# Reviewing a nanobody against ribosomal silencing factor RsfS

The starting design is a 124-residue nanobody that meets RsfS from Bacillota mainly through CDR3. All structures and binding outcomes here are computed, not measured.

Target: MALSPKEIVDIAHQAADDKKAKDITVLDISHISIICDYFLICTGGSRTQVQSVAEHIEEKLEEAGVKPLRKEGFREGTWILLDYGDVVVHVFQEMERDFYNLERLWGDAQVVEISAKA

Starting nanobody: QVQLVESGGGLVQAGDSLRVSCAGSGFTSRFMWMGWFRQAPGKEREFVASILYNGMAEYADSVRGRFTISRDNAESMMYLQMNSLKPEDTAVYYCAAALEFTINPHDPDKYDYWGQGTQVTVSS

Numbering is sequential along each chain, not by an antibody scheme. In CDR3, Phe101 lies among the target's Phe39, Trp79, Leu81, His90, Leu102 and Trp106, with Ile103 alongside. Glu100 and Lys110 form salt bridges with target Arg70 and Glu72, respectively. CDR1 reaches target Ile32, Ile34 and Trp106, while CDR2 covers Tyr100, Leu105 and Trp106.

Each step mutates the nanobody and is compared with the parent, the best design so far.

## Step 1: alanine in place of Glu58

With alanine in place of Glu58, the complex is predicted to form less readily. The CDR2 glutamate only grazes target Tyr100. Alanine makes no lasting contact and the pose shifts, a larger effect than so faint a contact explains.

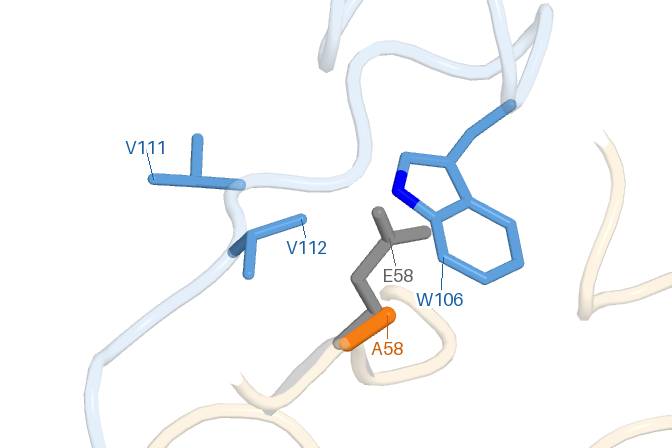
Alanine in place of Glu58, with the old binder overlaid on the new pose (old side chain gray, new orange, target Trp106, Val111 and Val112 blue). These views use one predicted model apiece and draw its polar contacts as dashes; the description keeps to bonds found in a majority of the models.

## Step 2: leucine in place of Phe101, valine in place of Ile103

Consider leucine at 101 with valine at 103, which greatly worsens predicted binding. Both original side chains rest against target Trp79 and Leu81, and both replacements are smaller. The mutant has no reliable pose, and neither mutation can be singled out.

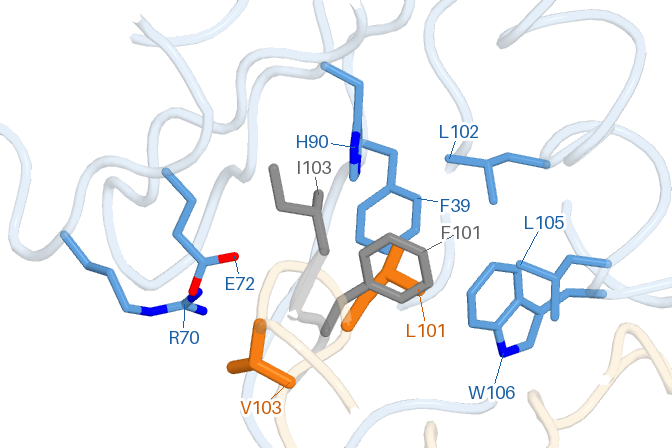
Leucine 101 and valine 103 overlaid on the parent's pose, near target Phe39, Arg70 and Glu72.

## Step 3: alanine in place of Arg30, aspartate in place of Leu99

Alanine at 30 with aspartate at 99 is a predicted regression from the parent. Arg30 in CDR1 hydrogen-bonds to the backbone of target Ile32 and leans on Ile34, while Leu99 in CDR3 brushes Ile34 and Ile35. Neither replacement keeps a steady contact, and the pose changes. Lost contacts or a charge near these isoleucines could be responsible.

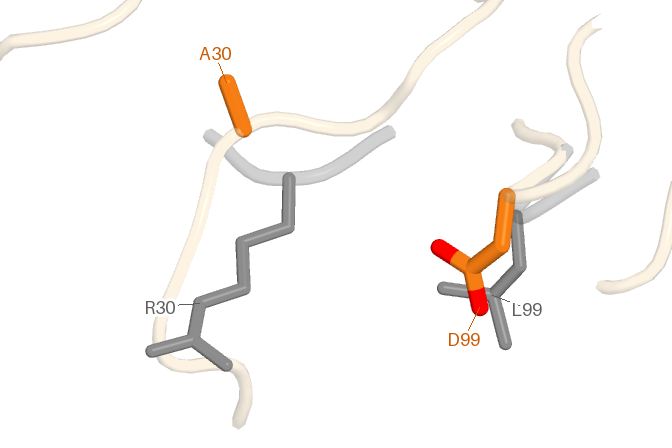
Alanine 30 and aspartate 99, with the old binder overlaid on the new pose and no target residue close enough to draw.

## Step 4: alanine in place of Met56, lysine in place of Glu58

Alanine at 56 and lysine at 58 give a better predicted binder. Alanine keeps methionine's contact with target Tyr100, lysine hydrogen-bonds to that tyrosine, and the binder's Trp33 now meets it too. Lysine's reach and the room freed at 56 may both help. This pair becomes the parent.

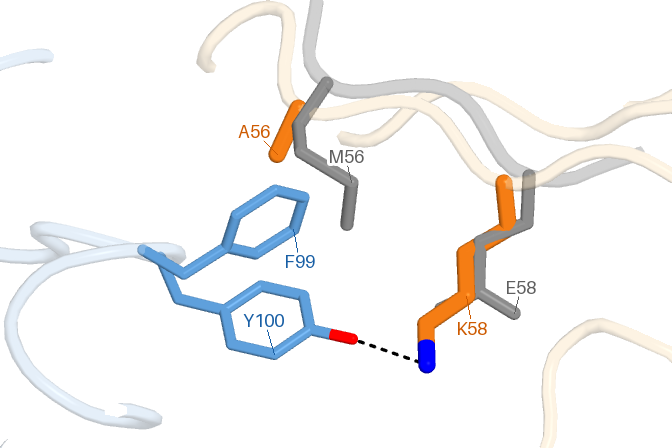
Alanine 56 and lysine 58 beside target Phe99 and Tyr100.

## Step 5: leucine in place of Phe27

Leucine in place of Phe27 looks like a wash in the prediction. In this parent the CDR1 ring rests on target Ile34, which leucine scarcely reaches, so the contact seems to matter little.

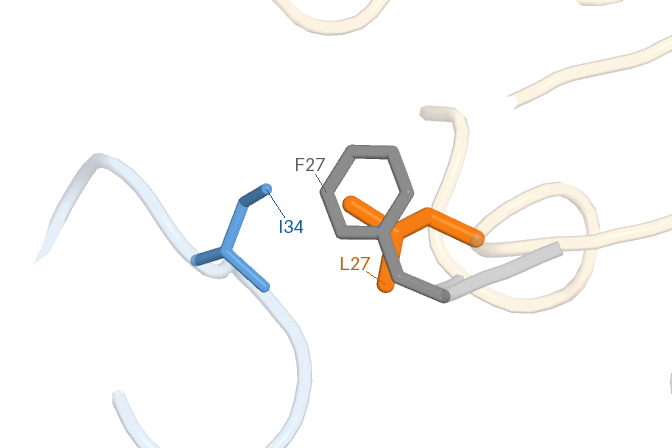
Leucine in place of Phe27, near target Ile34.

## Step 6: glycine in place of Arg30, arginine in place of Asn54

With glycine at 30 and arginine at 54, the complex is predicted to form about as readily. Position 30 loses its hydrogen bond, now to the backbone of target His31, and most of its contact with Ile32. Position 54 in CDR2 loses its bond to the Tyr100 backbone but stays against Leu105. The binder's Ala56 gains target Phe99, so gains and losses may cancel. The parent stays.

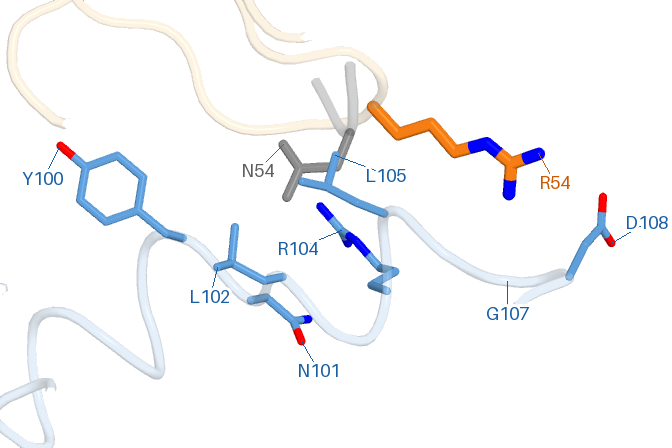
Arginine in place of Asn54, near target Tyr100, Asn101 and Leu105.

## Step 7: aspartate in place of Arg30, glycine in place of Ile103

Aspartate at 30 with glycine at 103 sharply worsens predicted binding. Aspartate loses the bond to target His31 and only skims Ile32 and Ile34. Glycine keeps the backbone bond to target Glu72 but has no side chain to cover it, Trp79 or Leu81. The binder's Glu100 also leaves target Ile35. Uncovering the hydrophobic patch is a plausible cost, though aspartate may contribute.

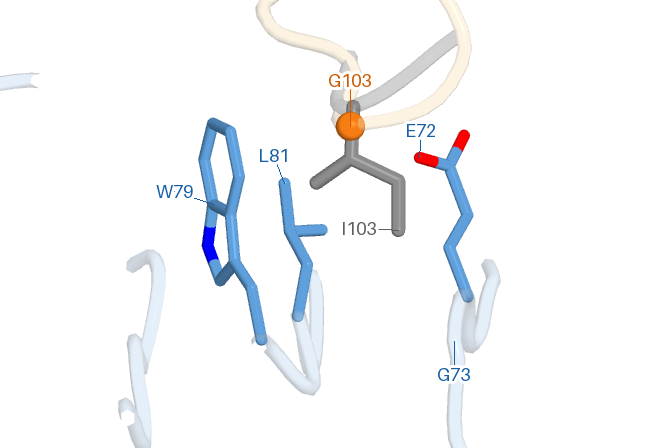
Glycine in place of Ile103, facing target Glu72, Trp79 and Leu81.

## Step 8: valine in place of Ile103

Valine in place of Ile103 is a predicted improvement on the parent. One carbon smaller, it keeps the backbone bond to target Glu72 and the contacts with Glu72, Trp79 and Leu81. The binder's Leu52 and Phe101 gain target Leu105, and Ala56 gains Phe99, while Glu100 loses Ile35 and Phe101 loses Leu81. The shorter side chain may let the neighbouring loops settle closer. Valine carries forward.

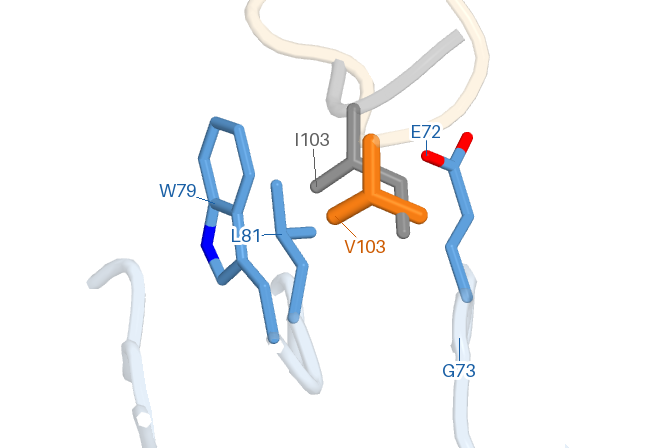
Valine in place of Ile103, against target Glu72, Trp79 and Leu81.

## Step 9: leucine in place of Phe101

Leucine in place of Phe101 makes a better predicted binder and becomes the parent. It gives up target Trp79 but keeps Phe39, Leu102, Leu105 and the backbone bond to Arg70, suggesting that this hydrophobic pocket needs no ring.

Leucine 101 and valine 103 are the pair that fared so badly in step 2. The only difference is alanine 56 and lysine 58, so the pair's predicted effect depends on CDR2.

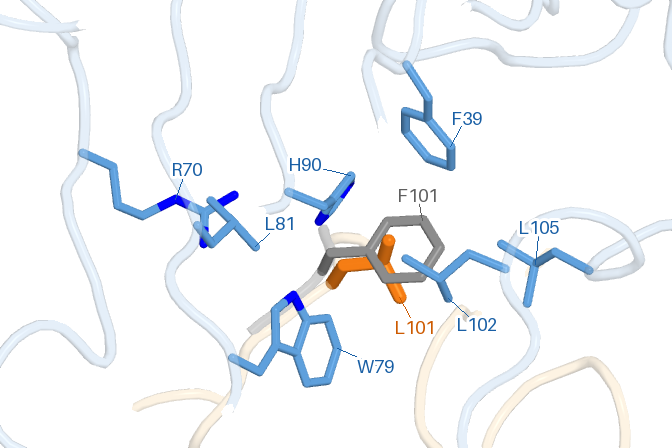
Leucine in place of Phe101, among target Phe39, Leu102 and Leu105.

## Step 10: threonine in place of Arg30

Threonine in place of Arg30 looks like a large step backward in predicted binding. Arginine by now only brushes target Ile32, and threonine brushes Ile34. These contacts do not explain the drop, especially as glycine was tolerated in step 6.

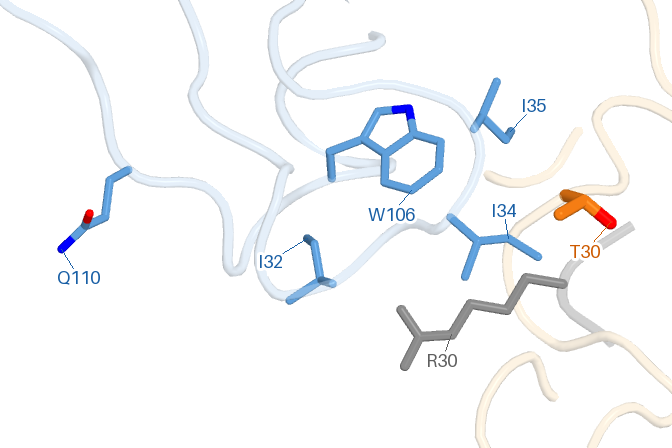
Threonine in place of Arg30, near target Ile32, Ile34 and Ile35.

## Step 11: glycine in place of Tyr53, arginine in place of Asn104

With glycine at 53 and arginine at 104, the complex is expected to form about as readily. The CDR2 tyrosine lies against target Leu105 and Trp106, which glycine hardly reaches. In CDR3, either residue at 104 only grazes target Glu72, and arginine forms no salt bridge. The ring appears dispensable in this pairing, and the parent stays.

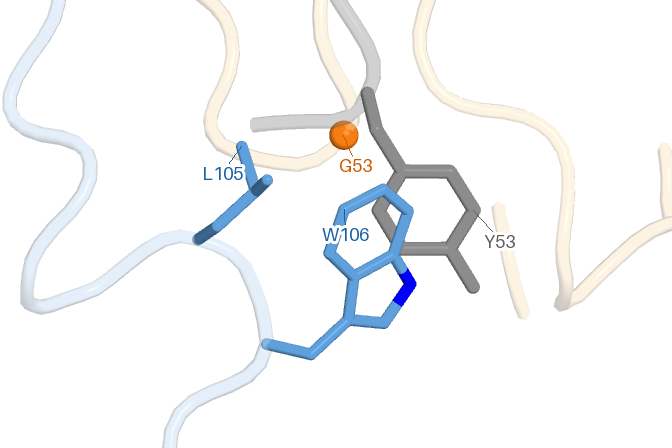
Glycine in place of Tyr53, near target Leu105 and Trp106.

## Step 12: glycines in place of Leu101 and Thr102

Consider glycine at both 101 and 102, which severely worsens predicted binding. No dependable pose emerges. Gone are the side chains that fill the pocket at target Phe39 and hydrogen-bond to Glu72, and adjacent glycines probably loosen CDR3 as well.

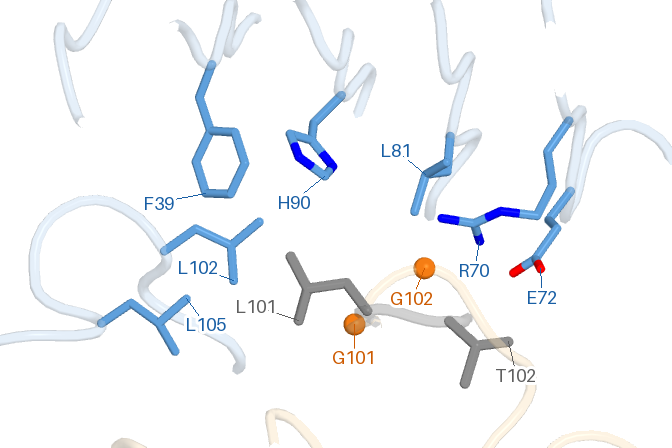
Glycines 101 and 102 overlaid on the parent's pose, near target Phe39, Arg70 and Glu72.

## Step 13: leucine in place of Ala56

Leucine in place of Ala56 is a large predicted regression, with no trustworthy pose. Alanine sits against target Phe99. Branched leucine may crowd this spot in a way that the earlier, more flexible methionine could avoid.

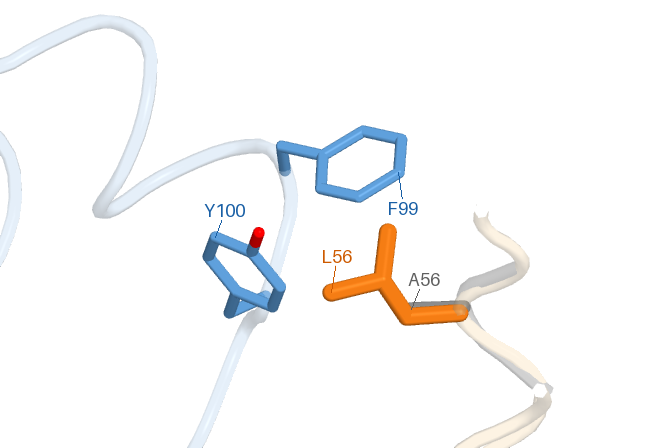
Leucine in place of Ala56, overlaid on the parent's pose beside target Phe99 and Tyr100.

## Step 14: glutamine in place of Leu101, serine in place of Thr102

Glutamine at 101 and serine at 102 give a far worse predicted binder. Their hydrogen bonds to target Arg70 and Glu72 survive, and glutamine meets Phe39 and His90, but it leaves Leu102 and Leu105. The pose shifts: the binder's Tyr53 loses target Trp106, and Asn54 loses its bonds to the Tyr100 and Asn101 backbones. Arg30 gains target Leu105, Trp106 and a salt bridge with Asp108, without making up the loss. A polar amide probably suits the pocket poorly, though serine is not tested alone.

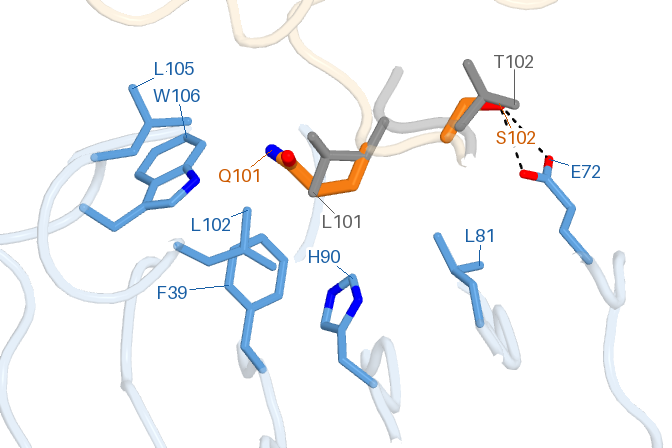
Glutamine 101 and serine 102 near target Phe39, Glu72 and His90.

## Step 15: glutamine in place of Glu100

Glutamine in place of Glu100 looks like a wash for predicted binding. In this parent, glutamate rests on target Ile35 and pairs with Arg70, but also sits near negatively charged Asp83. Glutamine makes only faint contact with these, and the binder's Tyr53 loses target Trp106. Relief from repulsion may offset the lost salt bridge.

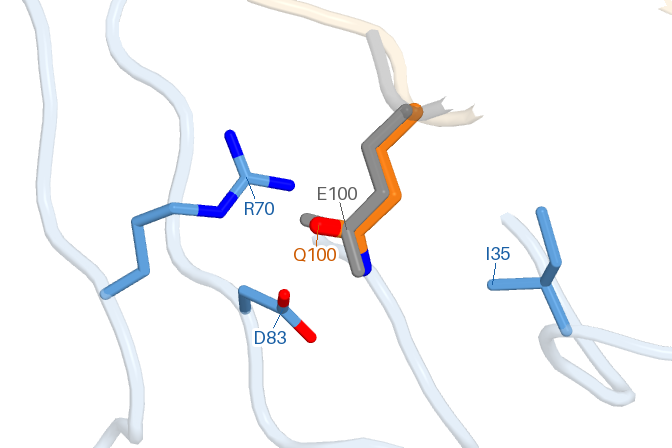
Glutamine in place of Glu100, near target Ile35, Arg70 and Asp83.

## The best design and what RsfS wants

The best design comes from step 9 and carries alanine 56, lysine 58, leucine 101 and valine 103. Its interface is confidently modelled, and it is predicted to bind far better than the start.

Final nanobody: QVQLVESGGGLVQAGDSLRVSCAGSGFTSRFMWMGWFRQAPGKEREFVASILYNGAAKYADSVRGRFTISRDNAESMMYLQMNSLKPEDTAVYYCAAALELTVNPHDPDKYDYWGQGTQVTVSS

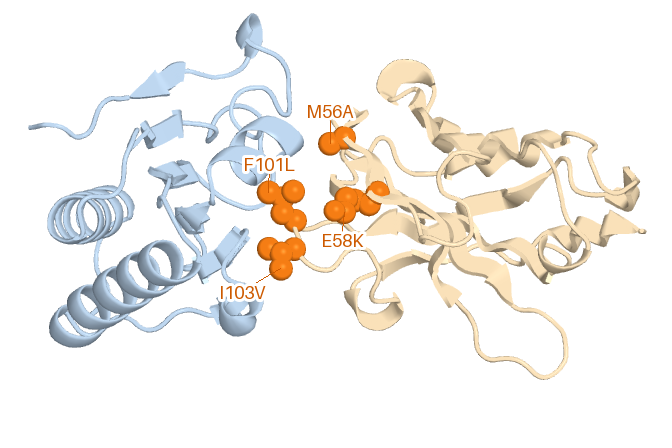
The whole final complex, with the target pale blue, the binder pale orange and the mutated side chains as orange spheres.

The predictions favor a compact, hydrophobic CDR3 with hydrogen bonds to the target's strand at Arg70 and Glu72. Binder position 101 wants leucine against target Phe39, Leu102 and Leu105, and 103 wants valine over Trp79 and Leu81, with Thr102 bonding to Glu72 between them. That combination is favored only alongside the CDR2 pair: small alanine at 56 against target Phe99, and lysine at 58 bonding to Tyr100.

Binder positions 27 and 100 appear more forgiving, as do 53, 54 and 104 in the pairings tried. The predictions argue against leucine at 56, alanine at 58, threonine at 30, and combinations that strip side chains from 101 to 103 or make 101 polar.